Q: The target is an HPr-rel-A system PqqD family protein from Betaproteobacteria: MRAYLRAPGVRFAQLGSAWVAFSPLSGETHLLNTESVALIETLDLQEPRTPEAAAQMLAADSGFSPEEMSELLRDAWSTLLQAGLIRACGSTACQPA

The starting design is an 85-residue minibinder: SIEAFIRAIRALKELQDEAKRLEATGLSEDEKKERLIEAARRVYRKYFGDAPESFVRLLRQAPGFPEEILAVLKQALLEAAAEQQ

Structure prediction before any mutation:
Amino acid sequence: MRAYLRAPGVRFAQLGSAWVAFSPLSGETHLLNTESVALIETLDLQEPRTPEAAAQMLAADSGFSPEEMSELLRDAWSTLLQAGLIRACGSTACQPA
Amino acid sequence: SIEAFIRAIRALKELQDEAKRLEATGLSEDEKKERLIEAARRVYRKYFGDAPESFVRLLRQAPGFPEEILAVLKQALLEAAAEQQ
Repeated sequence: MRAYLRAPGVRFAQLGSAWVAFSPLSGETHLLNTESVALIETLDLQEPRTPEAAAQMLAADSGFSPEEMSELLRDAWSTLLQAGLIRACGSTACQPA
Repeated sequence: SIEAFIRAIRALKELQDEAKRLEATGLSEDEKKERLIEAARRVYRKYFGDAPESFVRLLRQAPGFPEEILAVLKQALLEAAAEQQ
């Protein structure tokens, strides 16, 4: 039941066909793969979104069910969280920017 | 981008469906793999243009069928879509 927002202060730059993101929390720069870029594009700084809602959004017109899309995105969620590029927003933990 | 992701995922879905059809055949694993590679060339052309030889070579190196080659396909299709952005 956890929703997510983009972490504040993250900066994005396109490097050729790839995207890189800087995390102020870690001080590191991260190379983003296609599914991670698509996933973070479903998120913003103000409106928390659950993994289920993001999966439903990305599953539209893809031929995959939202459940199949959720499984496909599992590593992307983990990558974004571990990189400090998104933050969890629960009923007690949400900190909007 | 979302558009690049969706393009790659549509291509992957077509190839997952083809792999399921091939699993129902009595063909050997090698024959199923070659049929899937042929389908992958057609699907790649549909979404991205002519498949480079490196794409075919990568698929031939996959250690099994269908999960192993589909995992390789997933990654390769996502990379192909990213390069067209």

How does it sit?

A: All structures here, and all verdicts on whether binding rises, falls or holds, are computed rather than measured. The binder's first helix lays Ile2 and Phe5 against target helices around Ala38 and Leu58, while its Ile9, Leu12, Lys13 and Gln16 gather around the target's loop residue Phe64. From its fourth helix, Lys74 and Leu78 reach the target's Leu72 and Thr34, respectively.

Q: Is a mutant with I6Q and E83R something I'd regret ordering?

A: No, predicted binding improves, making this the baseline. Ile6 lay against the target's Leu58; Gln6 instead hydrogen-bonds to the backbone of target Met57. Binder position 83 only grazes the target either way. The new bond plausibly helps, though neither substitution is tested alone.

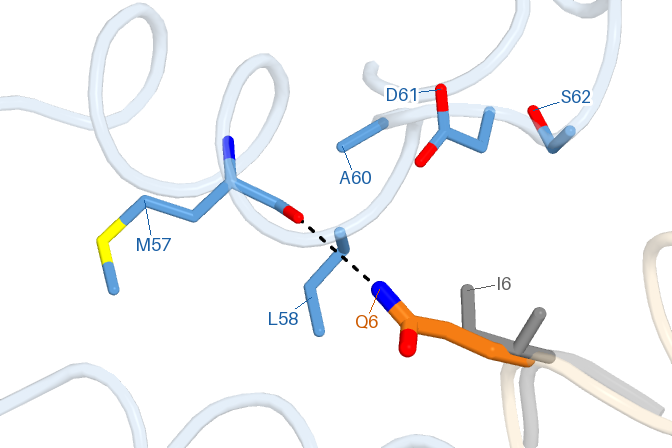
I6Q near target Met57 and Leu58, with the old side chain gray, the new one orange and target residues blue. These views use one predicted model apiece and draw its polar contacts as dashes; the text follows the consensus of the predictions, so the two can differ.

Q: Does the E29D, K74Y mutant bind less well than the baseline?

A: Yes, far less well in the prediction, with no reliable placement on the target. Binder Glu29 had no stable contact, while Lys74 rested on target Leu72. A rigid, uncharged ring may not suit position 74, but no contacts are available to confirm that.

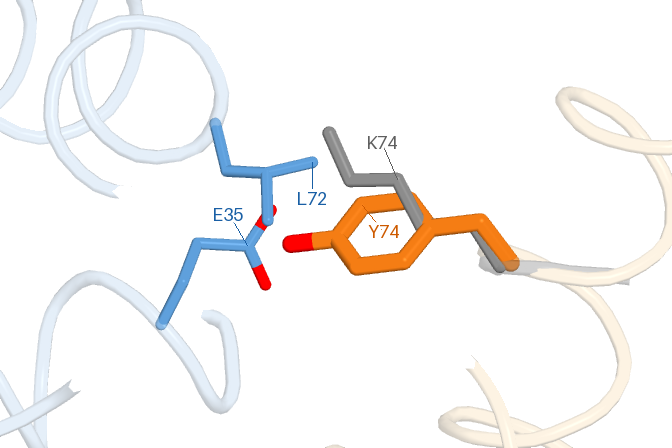
K74Y near target Glu35 and Leu72, with the mutant overlaid on the earlier pose.

Q: Do I2V and Q75A make a better or a worse binder?

A: A much worse one, as modelled. In the first helix, Val2 keeps the backbone hydrogen bond to target Glu41 but no longer packs against that residue. Ala75 loses a glancing contact with target Glu35. Valine may underfill its site, though these small changes hardly explain so large a drop.

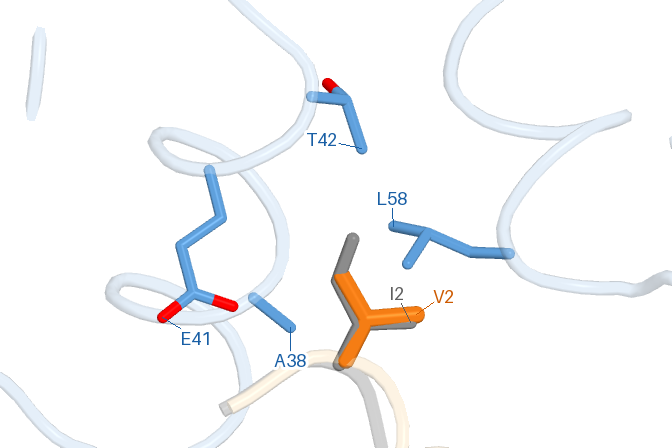
I2V beside target Ala38, Glu41 and Leu58.

Q: How do I9M and Y47H alter recognition of the target?

A: Predicted recognition improves, and both join the baseline. Met9 touches target Phe64 and Met69, as Ile9 did, and binder position 47 stays off the interface. The binder's Gln6 and Arg10 add hydrogen bonds to the backbone of target Ala60 and Ser62, respectively. Flexible methionine may let the helix settle closer to that loop.

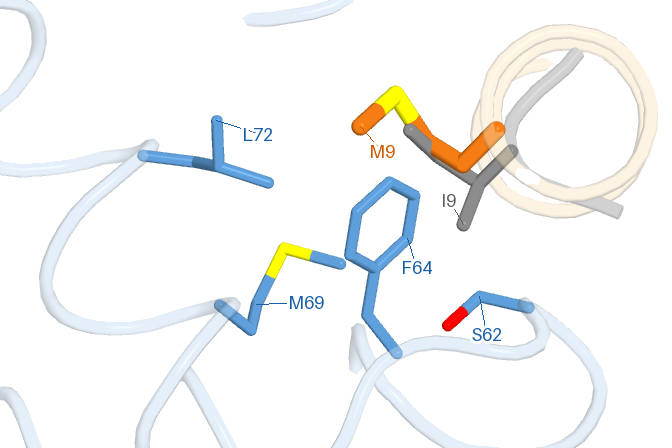
I9M beside target Phe64 and Met69.

Q: Do M9V and L58V undermine what the baseline does well?

A: Yes, binding is predicted to weaken. Val9 still reaches target Phe64 but loses Met69, and the binder's Arg10 loses its backbone bond to target Ser62. Valine seems too short, although the binder's own position 58, away from the interface, could also matter.

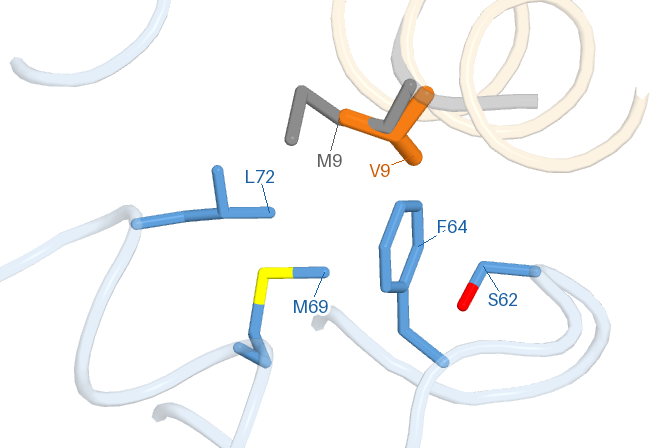
M9V near target Phe64 and Met69.

Q: If the M9I, K13R, R83M mutant were made, would it lose grip?

A: Yes, its predicted grip loosens greatly. Ile9 retains target Phe64 and Met69, Arg13 preserves Lys13's salt bridge to target Glu68, and position 83 remains marginal. But the binder's Arg10 again loses its bond to target Ser62, and its Lys74 loses a salt bridge to target Glu35. Branching near the backbone at position 9 may shift the helix, though blame cannot be assigned.

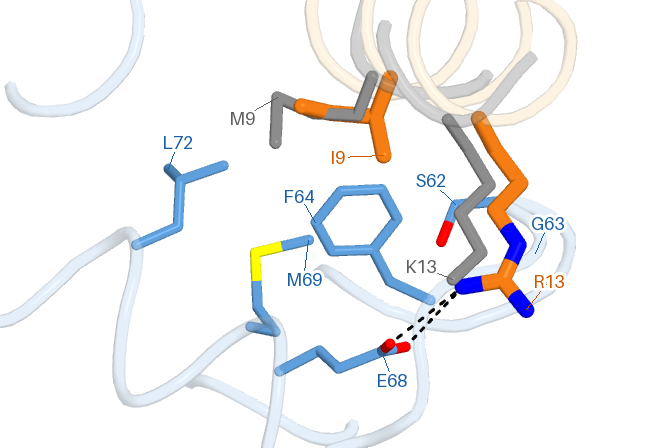
K13R and M9I around target Phe64, Glu68 and Met69.

Q: Would I regret ordering A4G with L12R?

A: Probably; computed binding gets much worse. Leu12 covered target Phe64, which Arg12 only brushes, and binder Met9 slips off target Met69. Gly4 loses a faint contact with target Thr34. Charge may be a poor match for that aromatic patch, and glycine may destabilise the first helix.

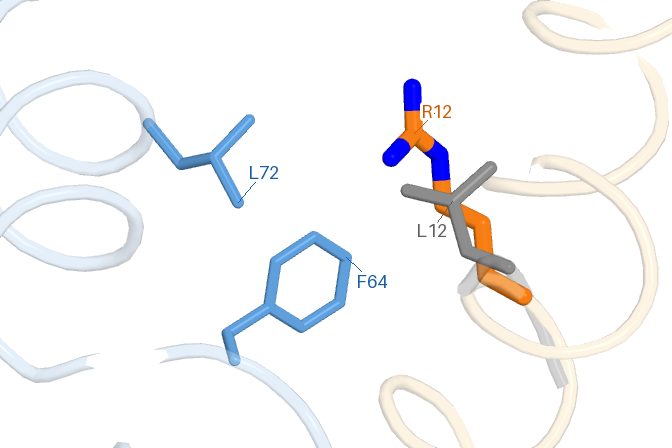
L12R near target Phe64 and Leu72.

Q: Does the Q6I, Y44H mutant bind less well?

A: Yes, it is expected to bind far less well. Ile6 leans on target Asp61 and Ser62 but cannot replace glutamine's hydrogen bonds to the backbone of target Met57 and Ala60. The salt bridge from binder Lys13 also goes. This supports a polar position 6, although Y44H, outside the interface, may contribute.

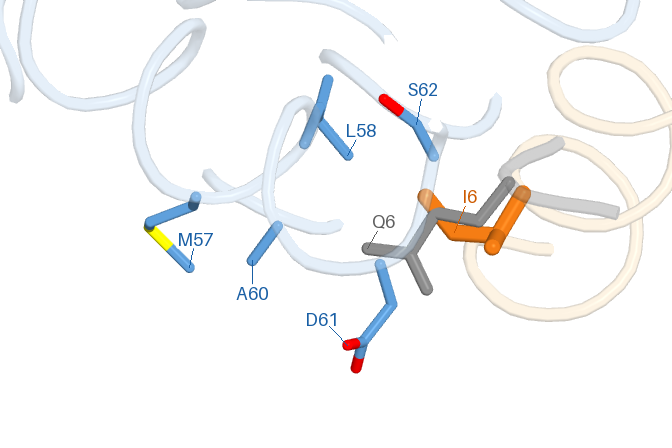
Q6I along the target stretch from Met57 to Ser62.

Q: Do I2F and R83Q turn this into a better or a worse binder?

A: A worse one, by prediction. Phe2 keeps target Leu58 and the backbone bond to target Glu41, but stops packing against Ala38 and Glu41. Binder Gln6 loses its bond to target Met57, while position 83 remains peripheral. The ring may fit less neatly than isoleucine.

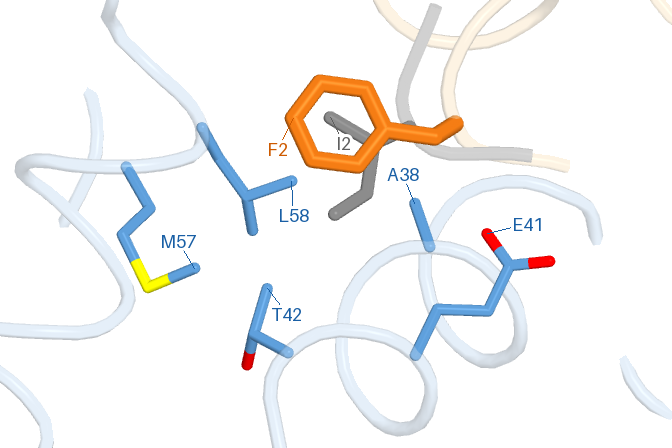
I2F among target Ala38, Glu41 and Leu58.

Q: How do S1T and R10Y alter recognition?

A: Modelled recognition worsens. Thr1, like serine, only skims the target. Tyr10 stays with target Ser62 but gives up Arg10's packing on Asp61 and its hydrogen bond to that residue's backbone. A long, positive side chain probably suits this acidic loop position better.

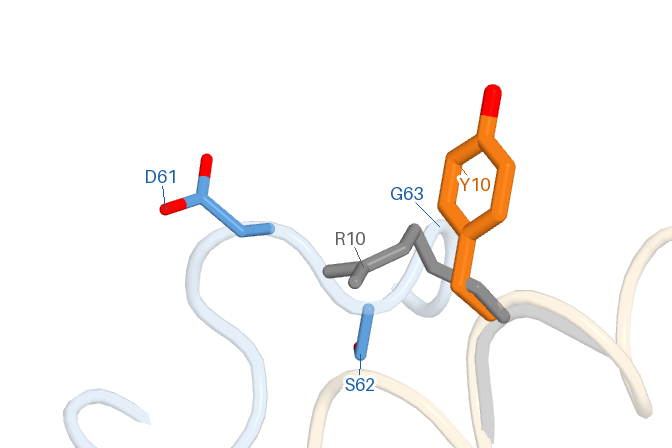
R10Y beside target Asp61 and Ser62.

Q: Does F5Y undermine the baseline?

A: No, it is predicted to build on it, and becomes the new baseline. The binder's ring still packs against target Glu35, Ala38, Leu58 and Met69, now also touches Thr34, and its added hydroxyl can hydrogen-bond to Glu35. This lone substitution earns the credit, probably by adding a polar bond without sacrificing hydrophobic packing.

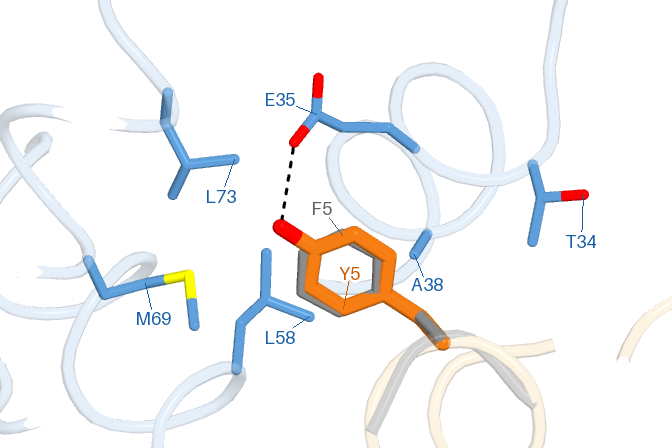
F5Y among target Glu35, Ala38, Leu58 and Met69.

Q: Would a mutant with Y5F, Q6R and L12Y lose grip?

A: Yes, its computed grip loosens. Phe5 forfeits the hydrogen bond to target Glu35, and binder Leu78 loses its backbone bond to target Thr34. Arg6 keeps glutamine's backbone partners, and Tyr12 still covers target Phe64. The missing hydroxyl is the likeliest cause, since adding it alone helped.

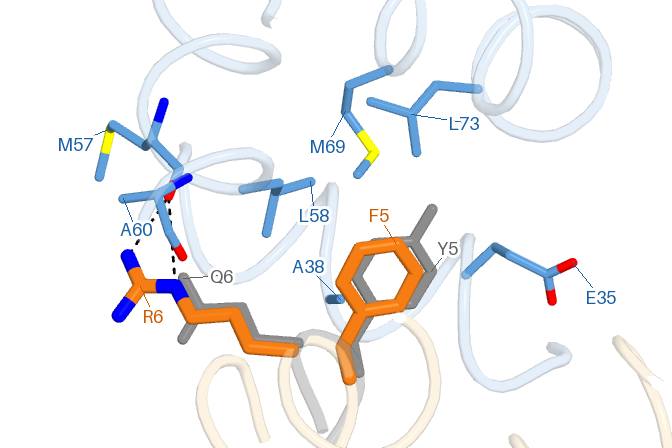
Y5F and Q6R near target Glu35, Met57 and Ala60.

Q: Is S1H something I'd regret ordering?

A: Probably; predicted binding gets worse. Ser1, at the binder's tip, only skimmed the target, whereas His1 hydrogen-bonds to target Trp19 and Glu41 and packs on Trp19 and Val37. However, binder Leu78 loses its bond to target Thr34. The new contacts may come at the expense of how the rest sits.

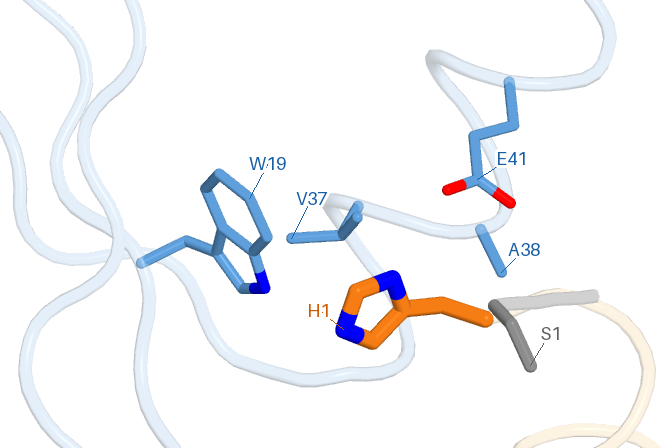
S1H near target Trp19, Val37 and Glu41.

Q: Does the L78S mutant bind less well?

A: No, about as well in the model, so the baseline stays. In the fourth helix, Ser78 keeps both the contact and the backbone hydrogen bond with target Thr34. Leucine's bulk appears dispensable, as suits a main-chain interaction.

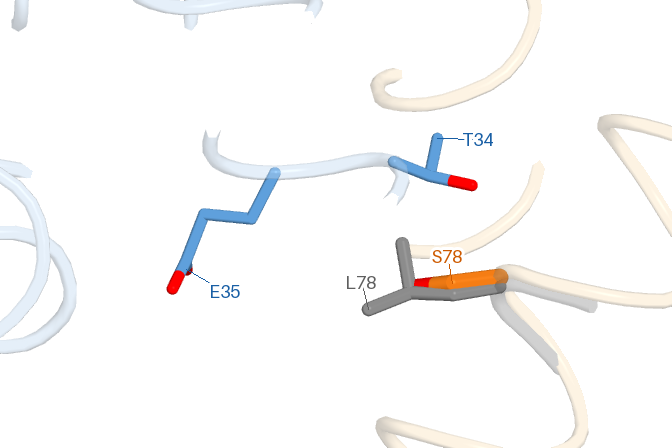
L78S beside target Thr34 and Glu35.

Q: Does Q75S give a better or a worse binder?

A: Neither; predicted binding stays comparable, and the substitution is not kept. Gln75 only brushed target Asn33 and Ser75 has no lasting contact, so there seems little to lose.

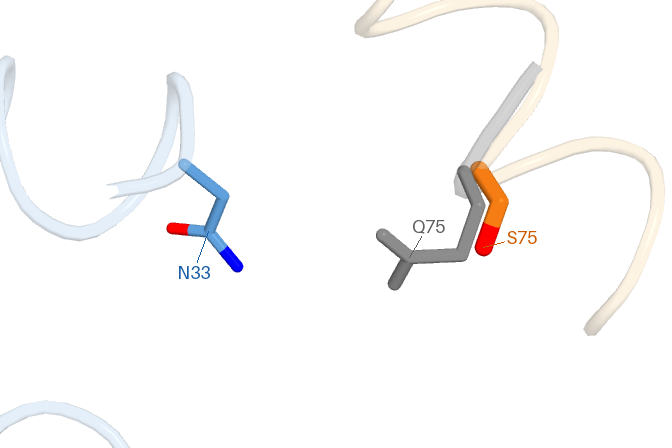
Q75S near target Asn33.

Q: How do D50E, K74R and L78S alter recognition?

A: Computed recognition is essentially unchanged, and the baseline stands. Arg74 keeps lysine's salt bridge to target Glu35, and adds packing on target Leu72 and a hydrogen bond to its backbone. Ser78 still holds target Thr34, and the binder's loop position 50 makes no contact. The extra interactions bring no clear net gain.

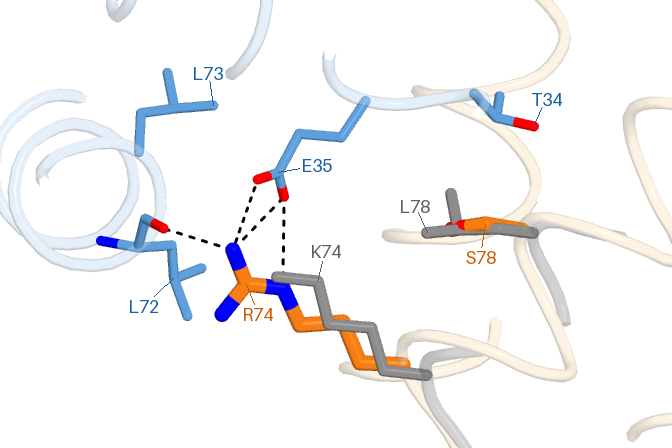
K74R and L78S near target Thr34, Glu35 and Leu72.

Q: Do E3R, R57E and K74R undermine the baseline?

A: No, predicted binding improves, and all three are carried forward. Arg74 again links target Glu35 and Leu72, while binder positions 3 and 57 have no stable target contact before or after. The same arginine contacts gave no gain in the previous mutant, so the charge swaps may matter, perhaps through overall electrostatics or the binder's fold.

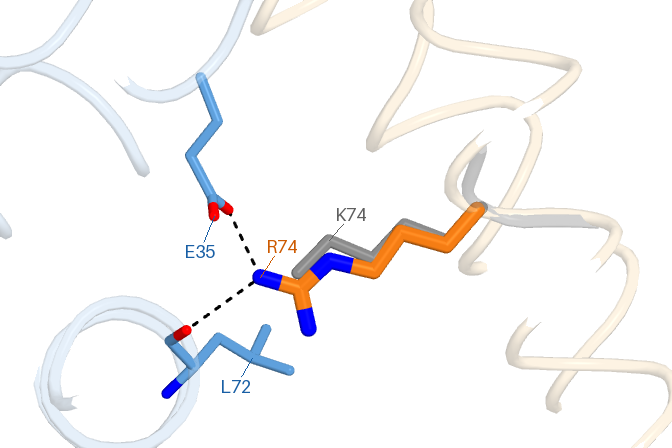
K74R with target Glu35 and Leu72.

Q: Would the Y5M, K13L, L78F mutant lose grip?

A: Yes, its predicted grip loosens sharply, and no trustworthy binding pose emerges. It removes binder Tyr5's ring and bond to target Glu35, removes Lys13's charge opposite target Glu68, and adds bulk beside target Thr34. Any of these could be responsible.

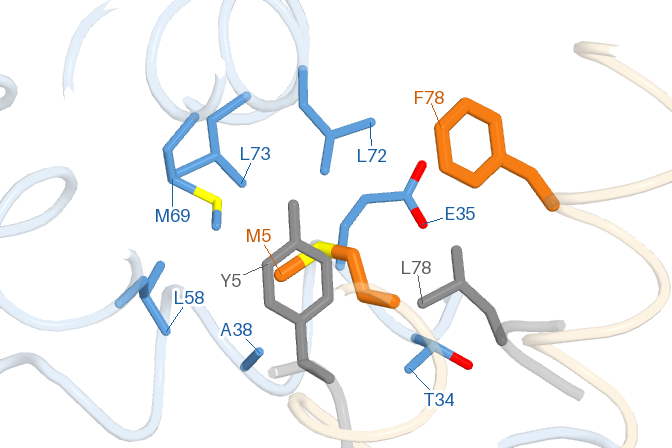
Y5M and L78F near target Thr34, Glu35 and Leu58.

Q: Would I regret ordering L12E with K13S?

A: Probably; predicted binding gets much worse, again without a dependable pose. Binder Leu12 and Lys13 both packed on target Phe64, and Lys13 paired with target Glu68. Glutamate and serine likely strip away that cover and set a negative charge near an acidic residue.

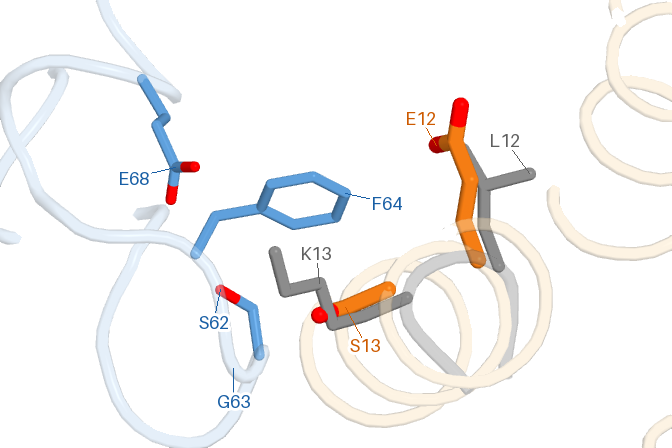
K13S and L12E near target Phe64 and Glu68, with the mutant overlaid on the earlier pose.

Q: Which design comes out best?

A: The one carrying E3R, F5Y, I6Q, I9M, Y47H, R57E, K74R and E83R. Its interface is confidently modelled, and it is predicted to bind far better than the start: SIRAYQRAMRALKELQDEAKRLEATGLSEDEKKERLIEAARRVYRKHFGDAPESFVELLRQAPGFPEEILAVLRQALLEAAARQQ

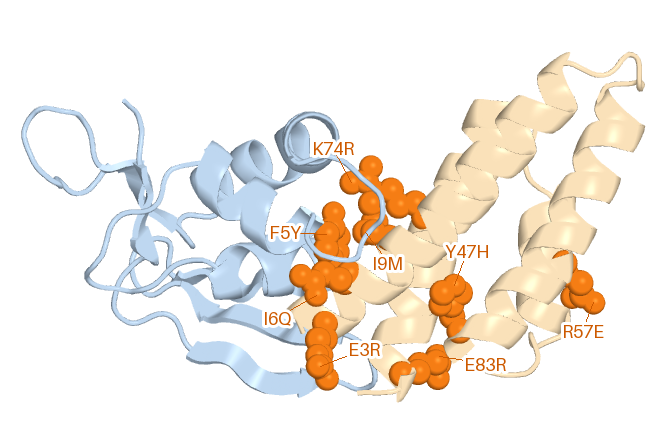
The final complex, with the target pale blue, the binder pale orange and side chains that differ from the start as orange spheres.

Q: What does this target want from a binder?

A: The predictions favor a first helix that combines hydrophobic packing with well-placed polar groups. Tyr5 has the clearest support, packing against target Ala38, Leu58 and Met69 while bonding to Glu35. Evidence from combined substitutions favors isoleucine at binder position 2, a hydrogen-bond donor such as glutamine at 6, and methionine at 9 with leucine at 12 around target Phe64. Positive side chains at 10, 13 and 74 suit target Asp61, Glu68 and Glu35, respectively. Binder positions 75 and 78 tolerate serine.

The predictions argue against histidine at binder position 1 and, less certainly, valine or phenylalanine at 2, β-branched residues at 6 or 9, charge at 12, and removing the positive charges at 10, 13 or 74.